The target was a DUF1840 domain-containing protein: MIHQFQTKNAAPVIMLDDLTHRIFNAIGRPFENQGIFLPEQIPGYIERLQAAINAEQNSATSSSASDDDDQSAGLSPLGRRAYPFLELLRRAQESQEPVIWGT

The starting binder was this nanobody, numbered sequentially rather than by an antibody scheme: EVQLVESGGGLVQPGGSLTLSCAASGFTGLILLEAWYRQAPGKKRELVAGIYSSGRIYYMDSVKGRFTISRDNAKNSVYLQMNSLRAEDTAVYYCATYYFSGMLLQAVWGQGTLVTVSS

Folding the sequences together gives this model.
């Protein structure tokens, strides 16, 4: 099953069930087939998702040195898969708009 | 037309209680979330509490254990019971409802009700 997440003036993000449930677990939000993130909640969700991405990178047995122009958020499997959703959250935070799904 | 009307604000001493009400009329869509916000002078609006259509409830940390949100579907009303009030709770309180009208997300806001906590 796929889920489509959207906010005003940004491209929607489409995710499969497995990634969706991983993200909602990381942010501490029960997943429902329909819902809304209010702008006031989004900064906390960004922080928790980023923390989960960082924790995955730190639990690797050895950290590879990043090359000079690389961001660590793009190295972990969760970070790579979740990046479009994290960007959607950042866009919604900047615009003070909700994120919705299950329309 | 969708309308929200708040009531129940007033002056109360620290440690006191107030019940805010939000009466809704004219809804023709699927309600996602009913929420209370507050805004103190010179500060940004903050989300105080919310009740989702599923029944799941959110509270901001500073009000947990003191405030209770509830819904009476027969009266189309949402309530905020505020106990153990503190000076920092002084604000204009707004109710808001987020709902789908067709496929579009809509938000409607009440006019606000003033709560003053002072001795």
């Amino acid at each position: 099953m796929i889920h489509q997440f959207q906010t005003k003036n940004a491209a929607p993000v489409i995710m499969l069930d497995d990634l969706t449930h991983r993200i909602f677990n990381a942010i501490g939000r029960p997943f429902e087939n329909q819902g809304i993130f209010l702008p006031e909640q989004i900064p906390g969700y960004i922080e928790r998702l980023q923390a989960a991405i960082n924790a995955e990178q730190n639990s690797a047995t050895s950290s590879s040195a990043s090359d000079d122009d690389d961001q660590s958020a793009g190295l972990s499997p969760l970070g790579r898969r979740a990046y479009p959703f994290l960007e959607l959250l950042r866009r919604a935070q900047e615009s003070q708009e909700p994120v919705i799904w299950g329309t | 037309e969708v309308q929200l009307v708040e009531s129940g604000g007033g002056l109360v001493q620290p440690g006191g209680s107030l019940t805010l009400s939000c009466a809704a009329s004219g809804f023709t869509g699927l309600i996602l979330l009913e929420a209370w916000y507050r805004q103190a002078p010179g500060k940004k609006r903050e989300l105080v509490a919310g009740i989702y259509s599923s029944g799941r409830i959110y509270y901001m940390d500073s009000v947990k254990g003191r405030f209770t949100i509830s819904r009476d579907n027969a009266k189309n009303s949402v309530y905020l019971q505020m106990n153990s009030l503190r000076a920092e709770d002084t604000a204009v309180y707004y109710c808001a409802t987020y709902y789908f009208s067709g496929m579009l997300l809509q938000a409607v806001w009440g006019q606000g009700t003033l709560v003053t906590v002072s001795s």

Every structure and effect on binding below is a computed prediction, presumably a reasonable guess, and none was measured.

## Variant 1: Y98G

Y98G, in CDR3, gave a much poorer predicted binder than the starting design. Tyr98 had rested against target Ile36 and Leu38, and with glycine there the nanobody could not be placed reliably. Removing the ring probably left that hydrophobic patch uncovered, and glycine may also have loosened the loop.

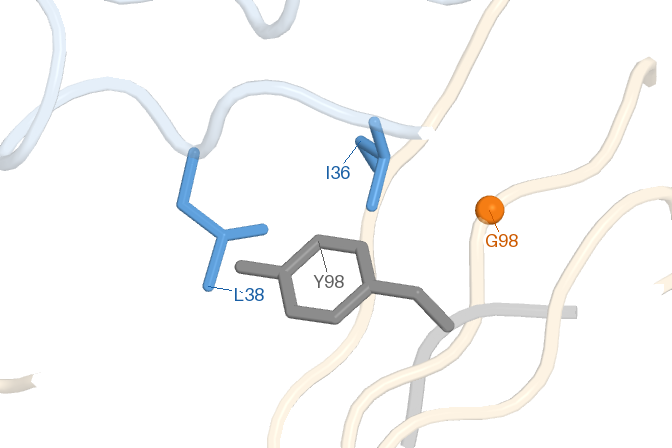
Y98G beside target Ile36 and Leu38, with the old side chain in gray, the new one in orange and target residues in blue. Dashes in these pictures mark polar contacts in a single prediction; only those that persist from model to model count as bonds in the text.

## Variant 2: L32M

With L32M in CDR1, predicted binding was weaker, and the starting design stayed in front. Leu32 had contacted target Gln34 and Ile36, whereas the methionine variant had no dependable binding position. Methionine is also hydrophobic, so its longer, more flexible shape was the likelier problem.

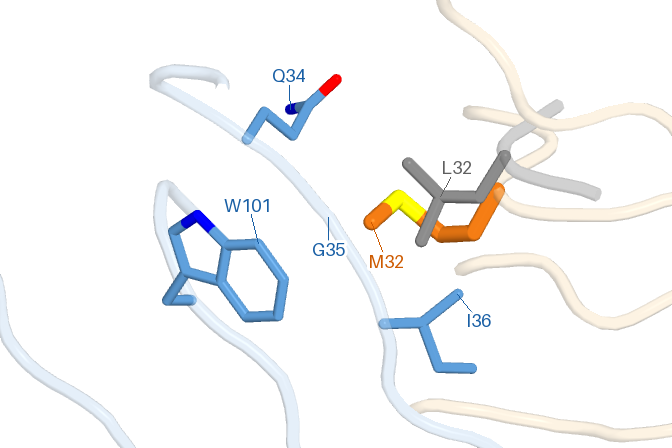
L32M with target Gln34, Gly35, Ile36 and Trp101.

## Variant 3: L32I

L32I made a better predicted binder and became the current lead. Ile32 kept leucine's contacts with target Gln34 and Ile36 and added Gly35, which lies in a strand with Ile36. Isoleucine branches closer to the backbone, which may help it fill the shallow space over a glycine.

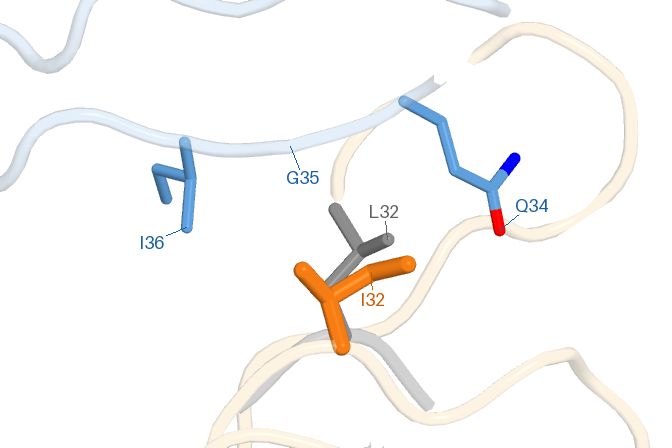
L32I with target Gln34, Gly35 and Ile36.

## Variant 4: L105Y

The modelled interface deteriorated with L105Y in CDR3, so leucine stayed. In the current lead, Leu105 touched target Ile36, Pro98 and Ile100. Tyrosine held on to Pro98 and Ile100 but lost Ile36, and binder Ile32 came away from target Gln34. A long, flat ring seemed to fit this nonpolar cluster less well than a compact aliphatic group.

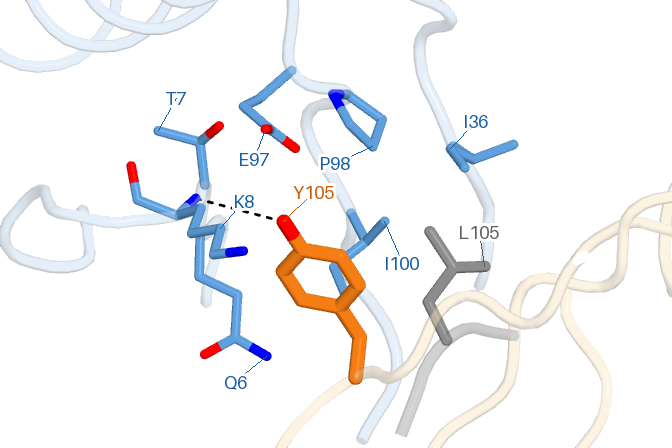
L105Y among target residues including Lys8, Ile36, Pro98 and Ile100.

## Variant 5: R56E

R56E, a charge reversal in CDR2, strengthened predicted binding and joined L32I in the current lead. Arg56 had lain against target Arg29 and Pro30, putting its positive charge close to that of Arg29. Glu56 kept only the Pro30 contact, while binder Tyr58 replaced Leu47 against target Gln41. No salt bridge to Arg29 appeared, so the gain probably came from relieving repulsion.

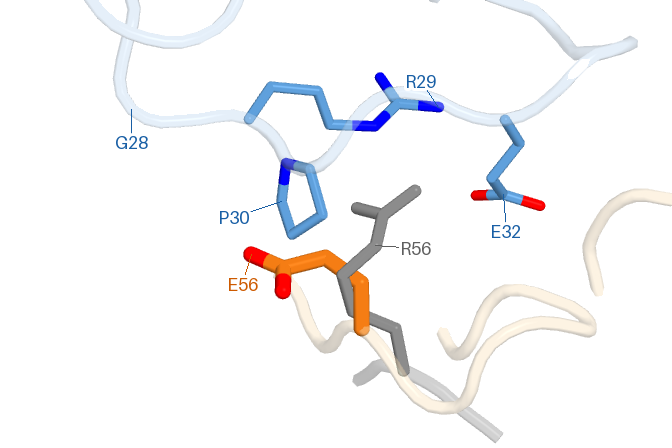
R56E with target Gly28, Arg29, Pro30 and Glu32.

## Variant 6: S54E

Predicted binding was far weaker after S54E in CDR2, and the swap was dropped. Ser54 had sat against target Glu32 and hydrogen-bonded to it. The glutamate variant yielded no trustworthy complex, plausibly because a small hydrogen-bond donor had given way to a negative charge facing another.

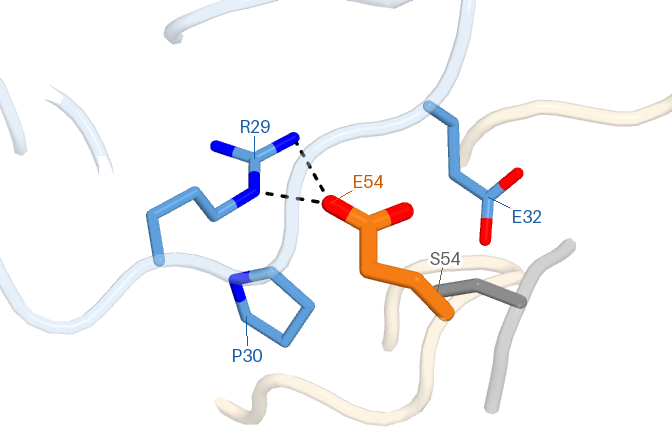
S54E with target Arg29, Pro30 and Glu32.

## Variant 7: L30N

L30N in CDR1 left predicted binding essentially unchanged and was not carried forward. Leu30 had leaned on target Gln34, which asparagine only grazed. Since giving up most of that contact made little difference, leucine was probably contributing little beside this polar residue.

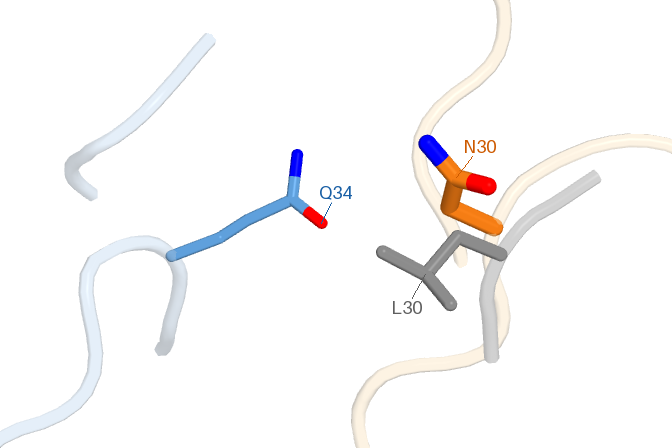
L30N next to target Gln34.

## Variant 8: Y52M

The CDR2 swap Y52M produced a much poorer predicted binder than the current lead. Tyr52 had lain against target Arg29 and hydrogen-bonded to target Gln41. With methionine, the nanobody's position became uncertain. A flexible thioether offers neither a flat ring nor a hydroxyl, so both of tyrosine's roles were presumably lost.

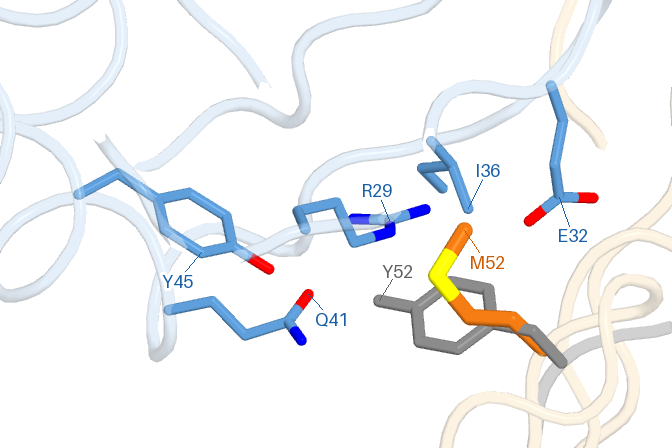
Y52M laid onto the earlier design's pose, with target Arg29, Glu32, Ile36, Gln41 and Tyr45.

## Variant 9: S54D

S54D weakened predicted binding sharply, and serine was retained. Where Ser54 had hydrogen-bonded to target Glu32, aspartate gave no convincing bound arrangement. The shorter acid fared like glutamate, which points to charge more than length as the cause.

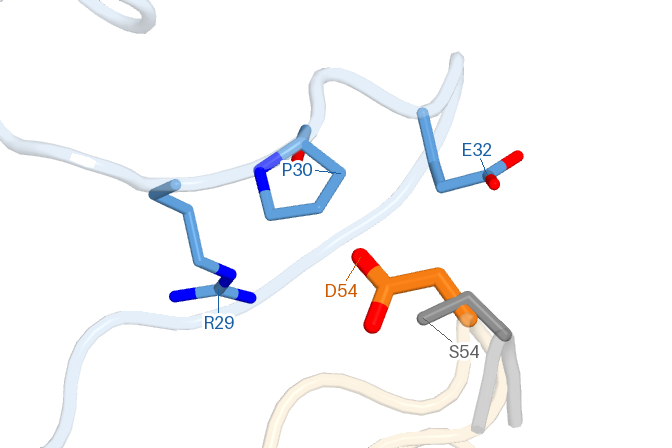
S54D with target Arg29, Pro30 and Glu32.

## Variant 10: L30R

With L30R the modelled interface improved, making L30R/L32I/R56E the current lead. Leucine had merely touched target Gln34, but Arg30 hydrogen-bonded to it and to the backbone of Gly102 and Thr103 at the target's C-terminus. Arginine carries its donors at the end of a long side chain. That reach may explain why it helped where the short, polar asparagine had not.

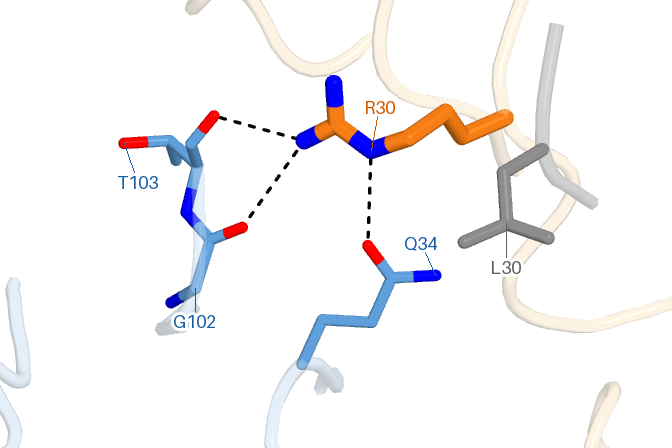
L30R with target Gln34, Gly102 and Thr103.

## Variant 11: F100Y

F100Y in CDR3 was a far poorer predicted binder than the new lead. Phe100 had nestled against target Ile100 and Thr103, while the tyrosine variant could not be positioned with any certainty. The only addition was a hydroxyl, suggesting that the site had little room for it or could not satisfy a buried polar group.

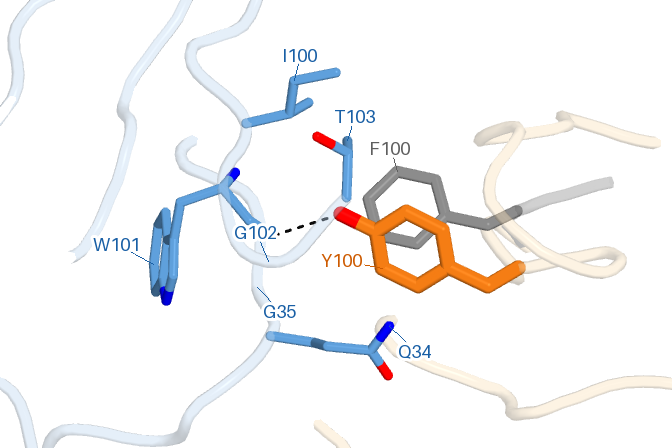
F100Y with target Gln34, Gly35 and Ile100 through Thr103.

## Variant 12: I31P

I31P in CDR1 made predicted binding weaker and was set aside. Ile31 had only brushed target Gln34, and proline made no consistent contact. Next door, however, Arg30 lost its hydrogen bonds to target Gln34 and the Thr103 backbone, although binder Phe100 gained a contact with Gln34. Proline restricts the backbone, so it may have reshaped the loop that aims Arg30.

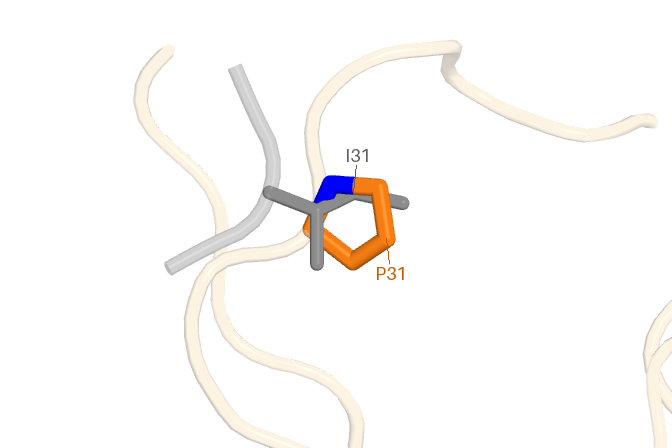
I31P, with no target residue close enough to be drawn.

## Variant 13: Y52L

The modelled interface deteriorated severely with Y52L, so tyrosine stayed. Leucine kept neither the contact with target Arg29 nor the hydrogen bond to Gln41, and found no lasting partner of its own. The nanobody shifted, losing the bonds from Arg30 to target Gln34 and the Thr103 backbone, and from Ser54 to target Glu32. Together with Y52M, this suggests that Tyr52 helped set the binding orientation and that hydrophobicity alone could not replace it.

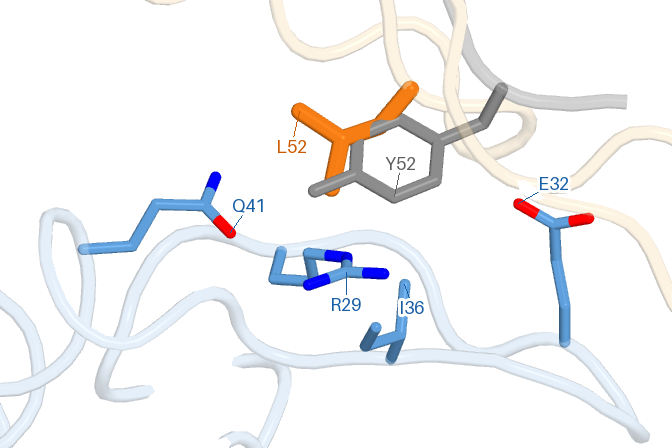
Y52L with target Arg29, Glu32, Ile36 and Gln41.

## Variant 14: F100W

F100W gave much weaker predicted binding and was not kept. Tryptophan still contacted target Ile100 and Thr103, and binder Tyr52 gained a hydrogen bond to the target's Ile36 backbone. However, Arg30 lost its bond to the target's Thr103 backbone, and Leu105 left target Pro98. The larger ring may have displaced its neighbours, though these changes do not fully explain so large a drop.

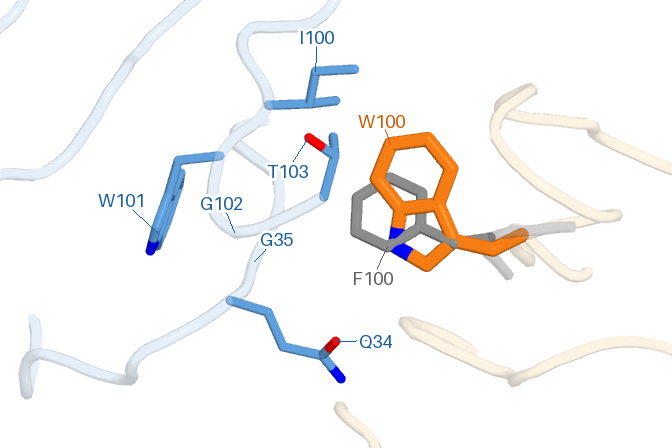
F100W with target Gln34, Gly35 and Ile100 through Thr103.

## Variant 15: S54H

S54H was a poorer predicted binder, leaving the current lead in place. Histidine preserved serine's hydrogen bond to target Glu32 and also reached Arg29 and Pro30. Binder Glu56 formed a salt bridge with Arg29, and Tyr52 gained packing against target Gln41 and a bond to the Ile36 backbone.

The losses were in CDR1, where Ile32 left target Gly35 and Ile36, and Arg30 lost its bond to the target's Thr103 backbone. The bulkier residue may have favored CDR2 contacts at the expense of more valuable ones in CDR1.

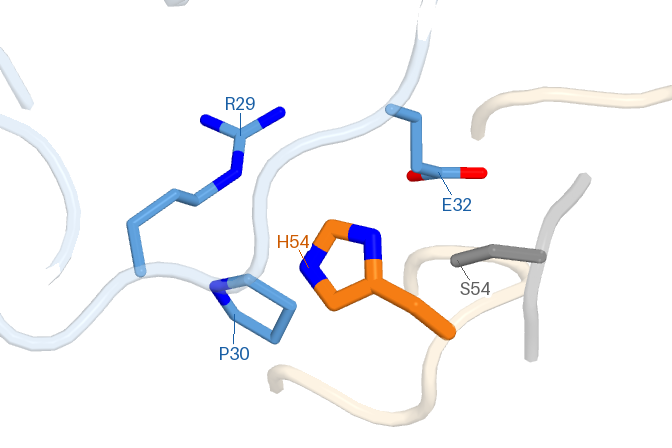
S54H with target Arg29, Pro30 and Glu32.

## Variant 16: S54E with Arg30 present

S54E, now made in the lead carrying L30R, again left predicted binding far weaker. Serine's hydrogen bond to target Glu32 gave way to a complex too uncertain to interpret. The bonds added by Arg30 apparently could not offset the likely repulsion between the acids.

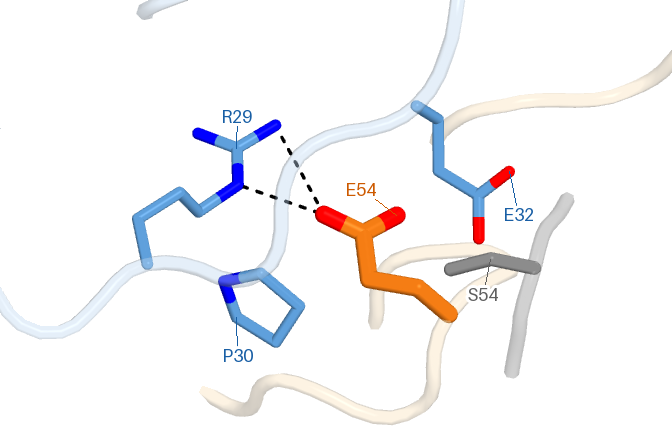
S54E beside target Arg29, Pro30 and Glu32.

## Variant 17: I32N

I32N caused a large deterioration in the modelled interface, and isoleucine was kept. Ile32 had covered target Gly35 and Ile36. Asparagine still touched Gly35 and hydrogen-bonded to the backbone of Gln34 and Ile36, but gave up the packing against Ile36.

Elsewhere, the bond to target Glu32 passed from binder Ser54 to Ser53, and both Arg30 and Phe100 lost hold of target Thr103. Binder Tyr52 gained a bond to the target's Ile36 backbone and packing against Gln41. Polar groups must shed water to pair up, so the new bonds probably did not repay the lost hydrophobic contact and the rearrangement.

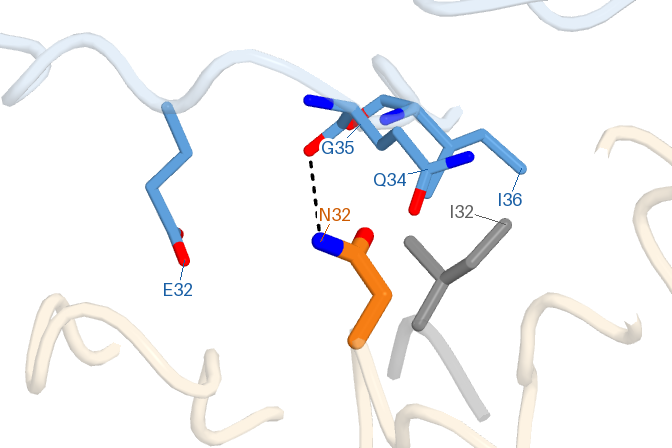
I32N with target Glu32, Gln34, Gly35 and Ile36.

## Variant 18: S54D with Arg30 present

Repeating S54D in the current lead gave a much poorer predicted binder. The serine that bonded to target Glu32 was gone, and no reliable placement emerged. Both acids had now behaved alike with and without Arg30, supporting a local charge conflict.

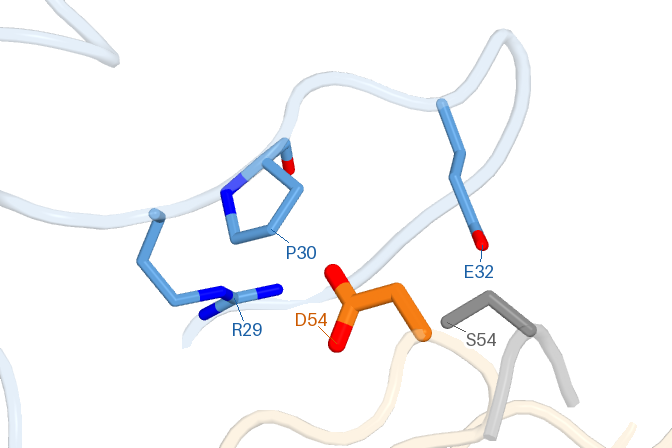
S54D beside target Arg29, Pro30 and Glu32.

## Variant 19: F100I

Predicted binding was weaker with F100I, so phenylalanine remained. The new isoleucine lost the contact with target Ile100 and only skimmed Thr103, and binder Arg30 lost its bond to the Thr103 backbone. Binder Tyr52 gained packing and a backbone hydrogen bond at target Ile36. Isoleucine seemed too short to fill the site, although it cost less than either larger aromatic.

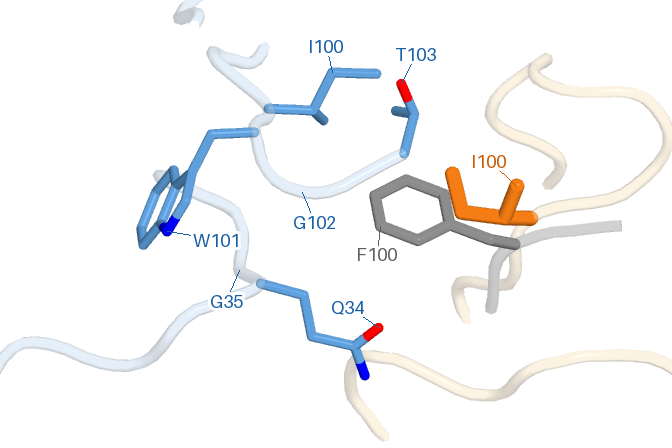
F100I with target Gln34, Gly35 and Ile100 through Thr103.

## The best design and what the predictions favor

The best design was L30R/L32I/R56E: EVQLVESGGGLVQPGGSLTLSCAASGFTGRIILEAWYRQAPGKKRELVAGIYSSGEIYYMDSVKGRFTISRDNAKNSVYLQMNSLRAEDTAVYYCATYYFSGMLLQAVWGQGTLVTVSS

It was a far better predicted binder than the start, though its interface was modelled with only moderate confidence.

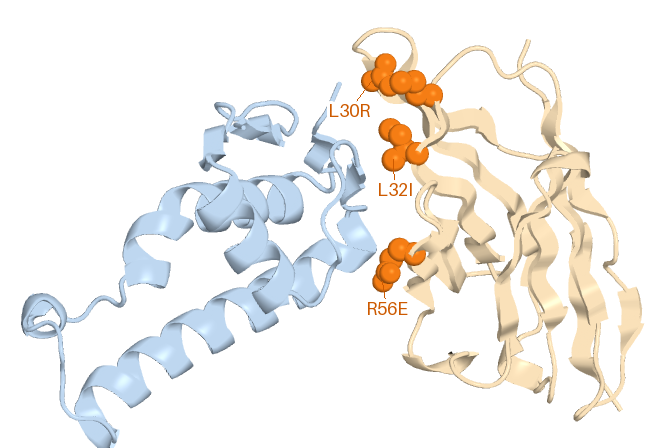
The whole final complex, with the target in pale blue, the binder in pale orange and the side chains that differ from the start as orange spheres.

The predictions favor closely fitted hydrophobic side chains around target Ile36, Leu38, Pro98 and Ile100. On the binder, that meant isoleucine at 32, tyrosine at 98, phenylalanine at 100 and leucine at 105. Binder Leu33 and framework Leu47 also touched this surface, but were never varied.

Around that patch, they favor specific polar partners: a long donor such as Arg30 for target Gln34 and the C-terminal backbone, Tyr52 for target Arg29 and Gln41, and the small, neutral Ser54 for target Glu32. At binder position 56, near target Arg29, glutamate was preferred to arginine.

They argue against an acid or histidine at binder position 54, proline at 31, methionine or asparagine at 32, tyrosine at 105, and removing the ring at 52 or 98. Even conservative swaps call for care at position 100, where both larger and smaller side chains weakened predicted binding.